# A nanobody against a Cyprininae CARD protein

Target, a CARD domain-containing protein from Cyprininae (possibly just one domain of it): VNKNQGKKDLKIQKYVEFVDTHYEALLQRVTSVMPITDKLYESKKLTWEAYSKITKATSKKTQMRELLNAVKSGGPAVKSAFYEVLQEIEPDVIQELEGKARLGKQIKKAIYLNLMHFQL

Starting nanobody: QVQLQESGGGLVQAGGSLRLSCAASGHTISDYSVGWFRQAPGKEREFVGAIGRYKDETSYADSVKDRFTISRDNAKNTVYLEMNNLKPEDTAVYYCAASRYMLPFLRKPEFMFYWGQGTQVTVSS

The predicted pose of the binder on its target:
């Protein structure tokens, strides 16, 4: 595998995992739904039908649910674009969710290392 | 439902100025893009200008650019159209309209969700 292609594949995998892993948190935490939707439409990552459906939804929660549904069904390229746009518009949401995930990994690693210490 | 009411129209001499207001009720105007349209007798309703719902970006028809300014006051739930250097061809009924679509779509009346009832502006020679 080309070195540059392998690097792209790892980056795309990370962004796909972010959207799928944090779906409920994104639904609760994202507030700038329509600016994100606008940028995805302008970059041709959303169809007109999806853009219009999101725009017409009557509450921010419904708008976010429709946006996330469109992102999930759009595949890896759309999920990656969503991550990049979210980082631009609401970086605090990404920082908090990735910070909690990093802390969770550190805790699991500490528990695993502690468990191996006592078993050995 | 958003309800919109225009005010500030009237009779003015050519070269004069007017400021129109578009007061919103029922919902917060800051969640909407707002467009201004006008319709002269015997003519189709035409786009004048708009202010977007994100970062207050504005766009204007070429015929009014540099003479008209749109602004938003969210504390008063109102959008303004400031019209300067008025000309007889600016005579029309002026309408404000609200939409959730982004700024580029606001040039077309069919993307507006809600309309005001209009206010008459008459510019005498």

The site lies on the target's helices, where Met34, Pro35, Tyr41, Trp48 and Tyr51 offer nonpolar surface among polar and charged neighbors. Every structure and outcome here is a computed prediction, judged at the interface, and none is measured.

Numbering runs sequentially along each chain, without an antibody scheme. All mutations are in the nanobody, and each round is built on and compared with the baseline, the best design so far.

## The CDR3 and CDR2 contacts

What happens with p.Arg100Leu, p.Phe111Tyr and p.Phe113Leu in CDR3? Arg100 hydrogen-bonds to the target backbone at Thr55 and Ala57, Phe111 rests on target Trp48, and Phe113 grazes target Thr55 and Lys56.

The variant ranks far worse, with no reliable placement on the target. Leucine cannot make arginine's side-chain hydrogen bonds, which may contribute.

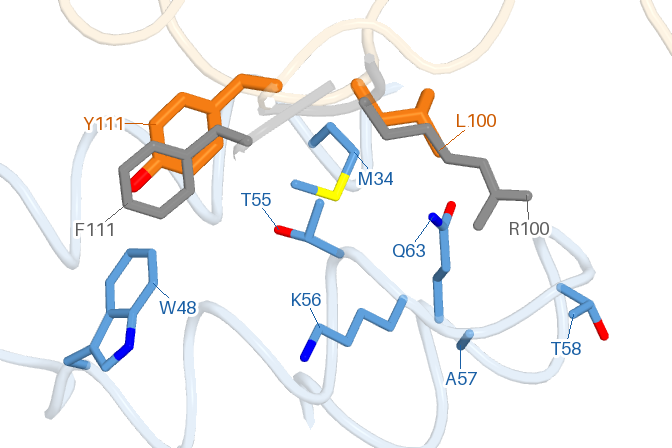
Mutations p.Arg100Leu and p.Phe111Tyr with target Trp48, Thr55 and Ala57; old side chains are gray, new ones orange and target residues blue. These views use one predicted model apiece and draw its polar contacts as dashes; a bond that most other predictions lack is treated as absent in the text.

How do p.Arg53Leu, p.Tyr54Gly and p.Phe105Val fare? In CDR2, Arg53 lies against target Met34 and forms a salt bridge with target Asp38, while Tyr54 covers target Pro35. CDR3's Phe105 meets target Tyr41, Trp48 and Tyr51.

Binding is predicted to diminish sharply, and no dependable pose emerges. Losing a charge pair and two aromatic rings at once plausibly removes too much interface.

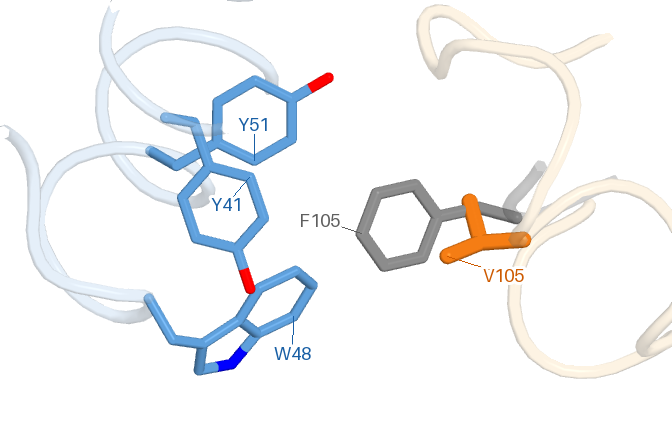
Mutation p.Phe105Val, overlaid on the baseline pose, with target Tyr41, Trp48 and Tyr51.

What about p.Lys55Gly, p.Tyr101Phe, p.Phe111Pro and p.Phe113Met? Tyr101 lies against target Trp48, Tyr51 and Thr55 and hydrogen-bonds to target Ser52. The binder's Lys55 has no steady contact, while Phe111 and Phe113 border the same helix as Tyr101.

This design is much less likely to bind, by the model, which cannot settle its position. Proline restricts the backbone and might distort CDR3.

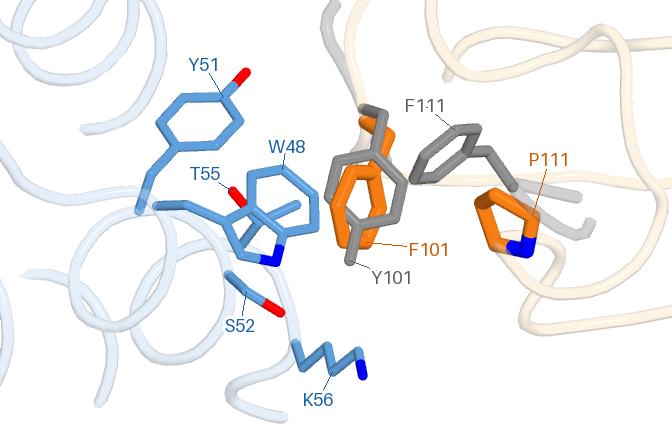
Mutations p.Tyr101Phe and p.Phe111Pro with target Trp48, Tyr51 and Ser52.

Where do p.Arg53Tyr, p.Lys55Glu and p.Phe111Tyr lead? They replace the partners of target Asp38 and Trp48, plus a lysine with no lasting contact.

The result is expected to be a much weaker binder and has no trustworthy pose. CDR2 loses two positive charges and gains a negative one, probably a poor match for acidic Asp38.

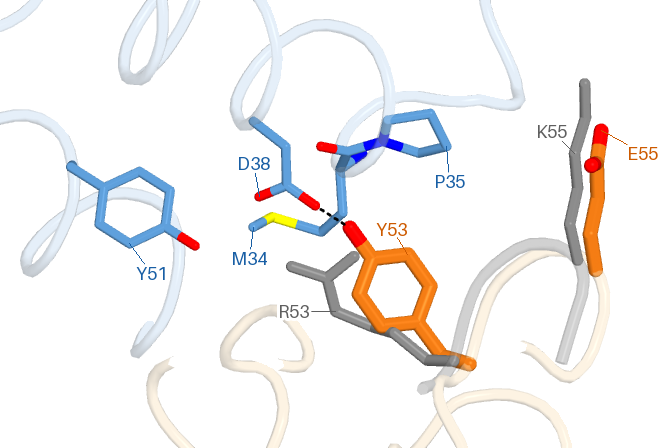
Mutations p.Arg53Tyr and p.Lys55Glu with target Met34, Pro35 and Asp38.

What if p.Lys55Gly and p.Asp56Gly accompany p.Tyr101Phe and p.Phe111Pro? Neither CDR2 residue steadily touches the target, whereas both CDR3 rings contact its Trp48.

The set is predicted to be very harmful, leaving the pose uncertain. It shares three mutations with the third round, so a common cause is plausible, though none is isolated.

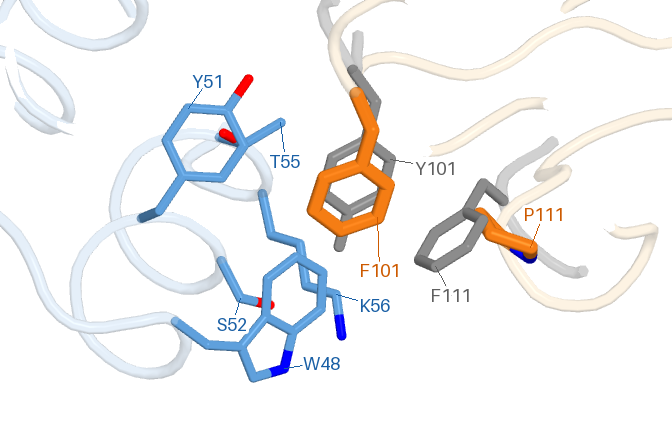
Mutations p.Tyr101Phe and p.Phe111Pro with target Trp48, Thr55 and Lys56.

How does the interface take p.Arg53Lys, p.Tyr101Lys, p.Phe111Met and p.Phe113Leu? These alter the salt bridge to target Asp38 and three rings along the target helix from Trp48 to Lys56.

The design ranks far worse, without a credible placement. Lysine keeps the charge at 53, but at 101 it puts a charge where a ring met largely nonpolar surface, a likely mismatch.

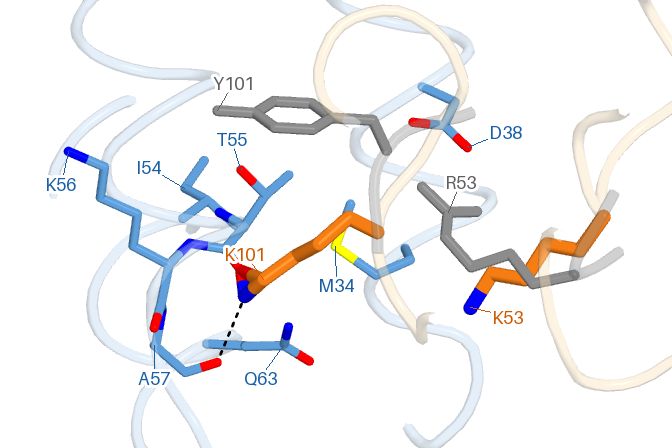
Mutations p.Tyr101Lys and p.Arg53Lys with target Met34, Asp38, Thr55 and Lys56.

What comes of p.Arg100Gln, p.Tyr101Phe and p.Phe113Met? Arg100 holds the target backbone, Tyr101 hydrogen-bonds to target Ser52, and Phe113 only skims the surface.

Together they are predicted to boost binding, and this design becomes the baseline. Gln100 lightly touches target Met34, Thr55 and Gln63, and Met113 remains peripheral. Phe101 lies against target Trp48, Tyr51, Ser52, Thr55 and Lys56, suggesting that the ring matters more than the lost hydroxyl. Its presence in two earlier losing sets shows how a group's outcome can mislead about one member.

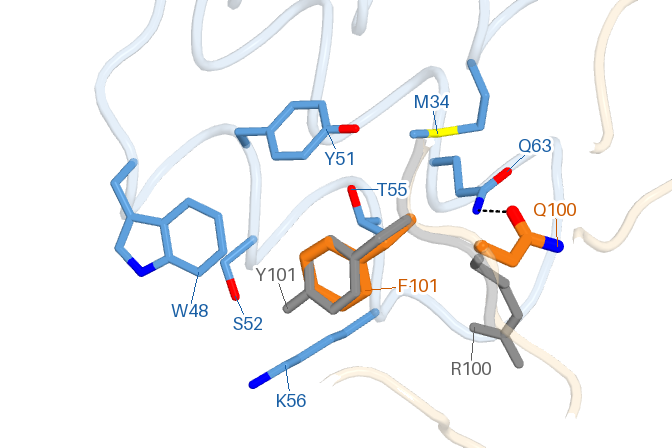
Mutations p.Tyr101Phe and p.Arg100Gln with target Met34, Trp48, Tyr51 and Gln63.

## CDR1 and the loops beside it

What follows from p.Asp31Ile, p.Gln100Arg, p.Phe101Ile and p.Phe111Asn? CDR1's Asp31 forms a salt bridge with target Lys60, Gln100 makes light contacts, and both phenylalanines lean on target Trp48.

This variant is expected to be a far weaker binder, with no settled pose. The likely cost is a lost charge pair and less flat surface against the tryptophan.

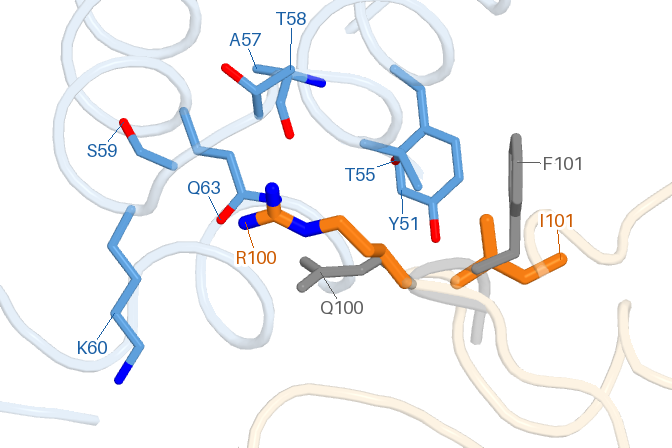
Mutations p.Phe101Ile and p.Gln100Arg, overlaid on the baseline pose, with target Tyr51, Thr55 and Gln63.

What do p.Ser33Asn, p.Gly52Ser, p.Met102Leu and p.Phe111Leu do? The binder's Ser33 and Gly52 lack steady contacts, and Phe111 meets target Trp48. Met102 sits among target Asp38, Tyr41, Glu42 and Tyr51, hydrogen-bonding to the last through its backbone.

The design ranks better, and all four carry forward. Leu102 keeps those contacts except Tyr41, Leu111 just brushes Trp48, and Asn33 and Ser52 still have no steady partner. Elsewhere, Arg53 leaves target Met34, Gln100 settles against it, and Tyr54 gains packing and a hydrogen bond with target Asp38. A small reseating of the loops may explain the gain.

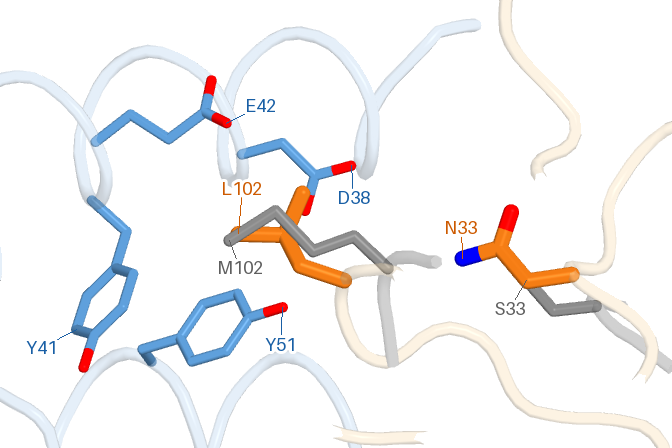
Mutations p.Met102Leu and p.Ser33Asn with target Asp38, Tyr41, Glu42 and Tyr51.

## The loop margins

What about p.Asp56Gly, p.Glu57Ser, p.Pro104Gln and p.Met112Tyr, at positions with no steady target contact?

They are predicted to be helpful and join the baseline. The new residues make no steady contacts either, so contacts do not explain the result. Removing two acids from CDR2 might ease its approach to target Asp38 and Glu42.

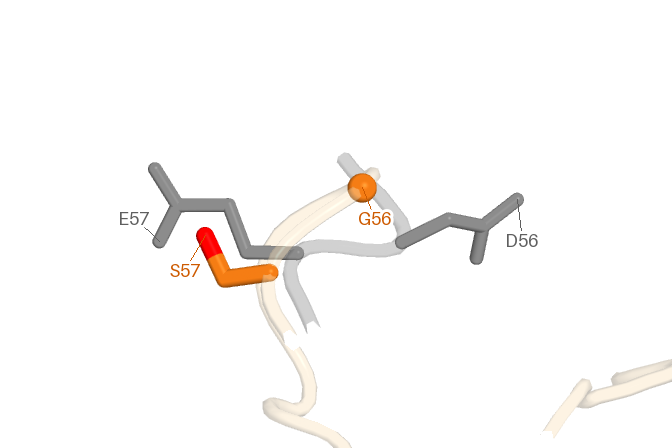
Mutations p.Asp56Gly and p.Glu57Ser, with no target residue near enough to draw.

## Around target Asp38 and Tyr51

How do p.Asp31Glu, p.Arg53Tyr, p.Phe105Tyr and p.Leu111Thr compare? Asp31 and Arg53 pair with target Lys60 and Asp38, Phe105 meets the three target aromatics, and Leu111 grazes target Trp48 and Lys56.

The variant is less likely to bind, by the model. Glu31 keeps its salt bridge, but Tyr53 only skims the target, and Tyr54 also loses Asp38. Tyr105 gains a hydrogen bond to target Tyr41 while losing Tyr51, and Thr111 has no steady contact. The losses around Asp38 probably outweigh the new bond.

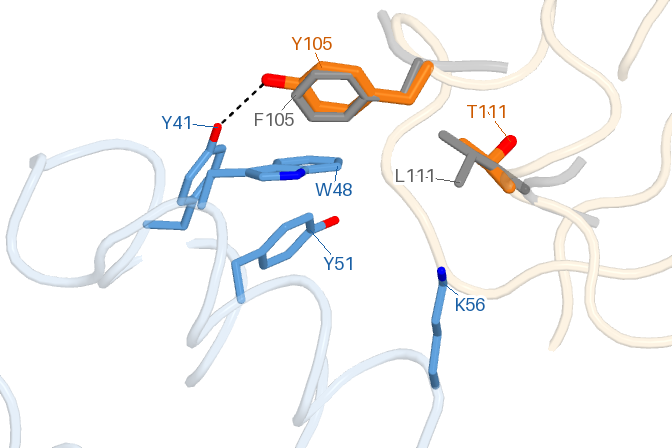
Mutations p.Phe105Tyr and p.Leu111Thr with target Tyr41, Trp48, Tyr51 and Lys56.

What happens with p.Phe101Trp, p.Leu102Phe, p.Phe105Val and p.Leu111Pro? The first three positions all contact target Tyr51, while Leu111 sits at the edge by target Trp48.

Predicted binding diminishes greatly, and the placement is unreliable. Enlarging two side chains while shrinking a third may spoil the fit around Tyr51.

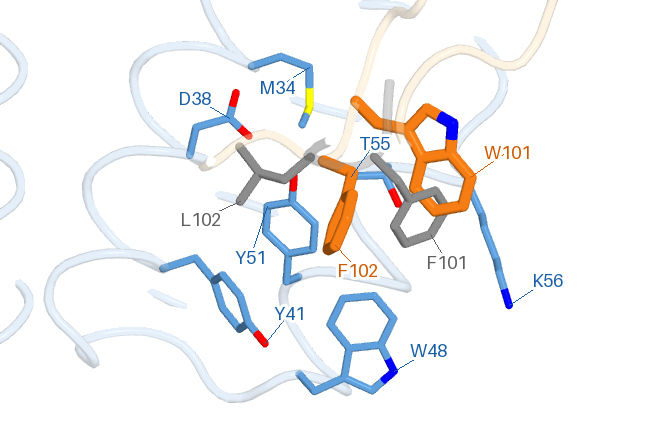
Mutations p.Phe101Trp and p.Leu102Phe with target Asp38, Trp48 and Tyr51.

What is the effect of p.Tyr54Glu, p.Phe101Tyr and p.Leu102Phe? Tyr54 contacts target Pro35 and Asp38, and Phe101 and Leu102 share target Tyr51.

The design ranks far worse and finds no convincing pose. Glu54 could repel Asp38, and Phe102 may be too bulky. Tyr101 is a less obvious suspect, since the starting design accommodates it.

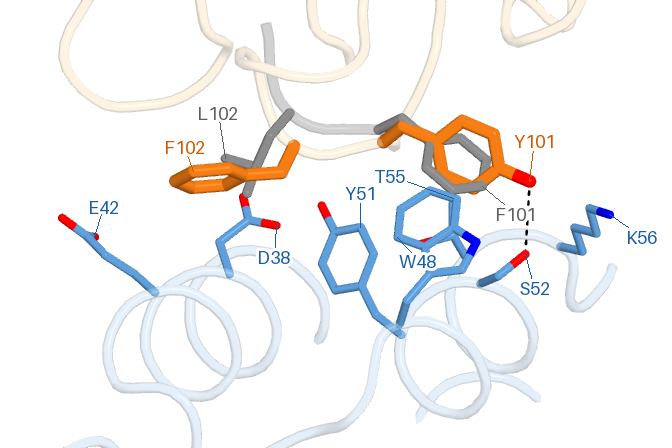
Mutations p.Phe101Tyr and p.Leu102Phe with target Asp38, Glu42, Trp48 and Tyr51.

Where do p.Arg53Tyr, p.Gln100Arg and p.Leu102Pro leave the design? Arg53 pairs with target Asp38, and Gln100 now lies against target Met34 and hydrogen-bonds to target Gln63. Leu102 has its backbone bond to target Tyr51.

They are predicted to be very harmful, with the pose unresolved. The salt bridge cannot form, and proline, which lacks a backbone NH, may disrupt the bond to Tyr51.

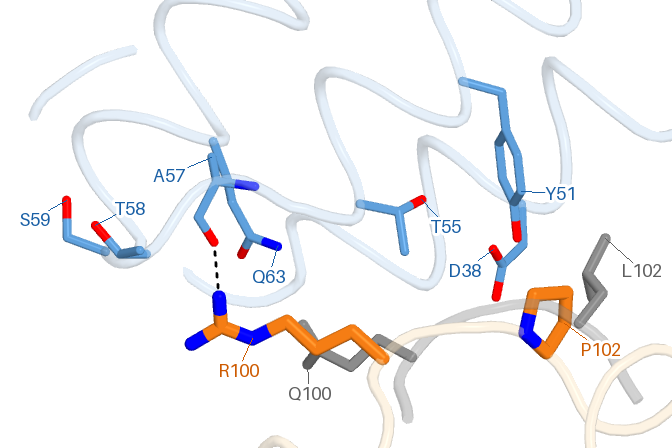
Mutations p.Gln100Arg and p.Leu102Pro with target Asp38, Tyr51 and Gln63.

What results from p.Arg53Gln, p.Gln100Arg and p.Gln104Glu? Arg53 engages target Asp38, Gln100 meets target Met34 and Gln63, and Gln104 has no steady partner.

This is expected to be a much weaker binder, again lacking a dependable pose. Neutral Gln53 cannot form the salt bridge, and Arg100, though present at the start, may suit the current loops less well.

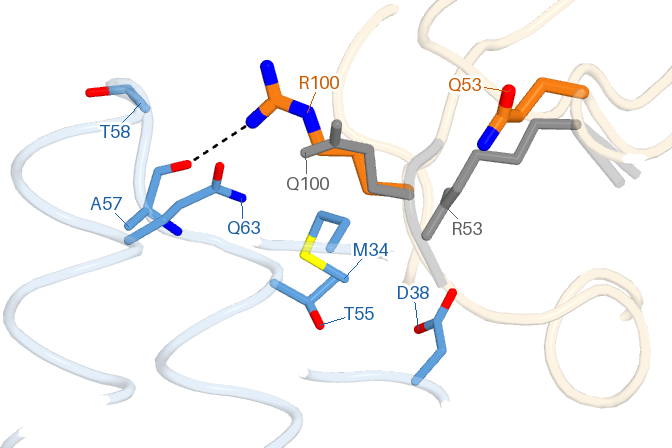
Mutations p.Gln100Arg and p.Arg53Gln with target Met34, Asp38 and Gln63.

## The whole interface

The best design, from the tenth round, combines the mutations of rounds seven, nine and ten: QVQLQESGGGLVQAGGSLRLSCAASGHTISDYNVGWFRQAPGKEREFVGAISRYKGSTSYADSVKDRFTISRDNAKNTVYLEMNNLKPEDTAVYYCAASQFLLQFLRKPELYMYWGQGTQVTVSS

It ranks far better than the start, and its interface is predicted with confidence.

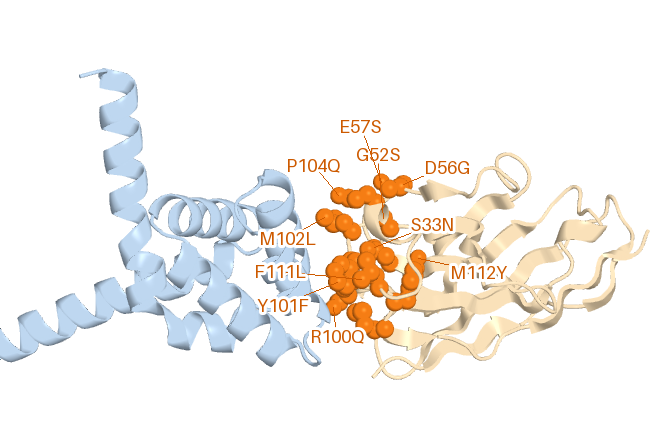
The complete complex, with the target pale blue, the nanobody pale orange and side chains that differ from the start as orange spheres.

What does this target want from a binder? The predictions favor a nonpolar CDR3 core around target Tyr51: phenylalanines at 101 and 105, both also reaching target Trp48, and leucine at 102 with its backbone hydrogen bond. Around that core they favor Arg53 and Tyr54 at target Asp38, an acid at 31 facing target Lys60, and neutral, polar Gln100 by target Met34 and Gln63.

They disfavor replacing Arg53, adding acids to CDR2, putting proline at 102 or 111, and giving up the ring at 101 or 105. Every mutation is tested in company, so these preferences are inferred from combinations.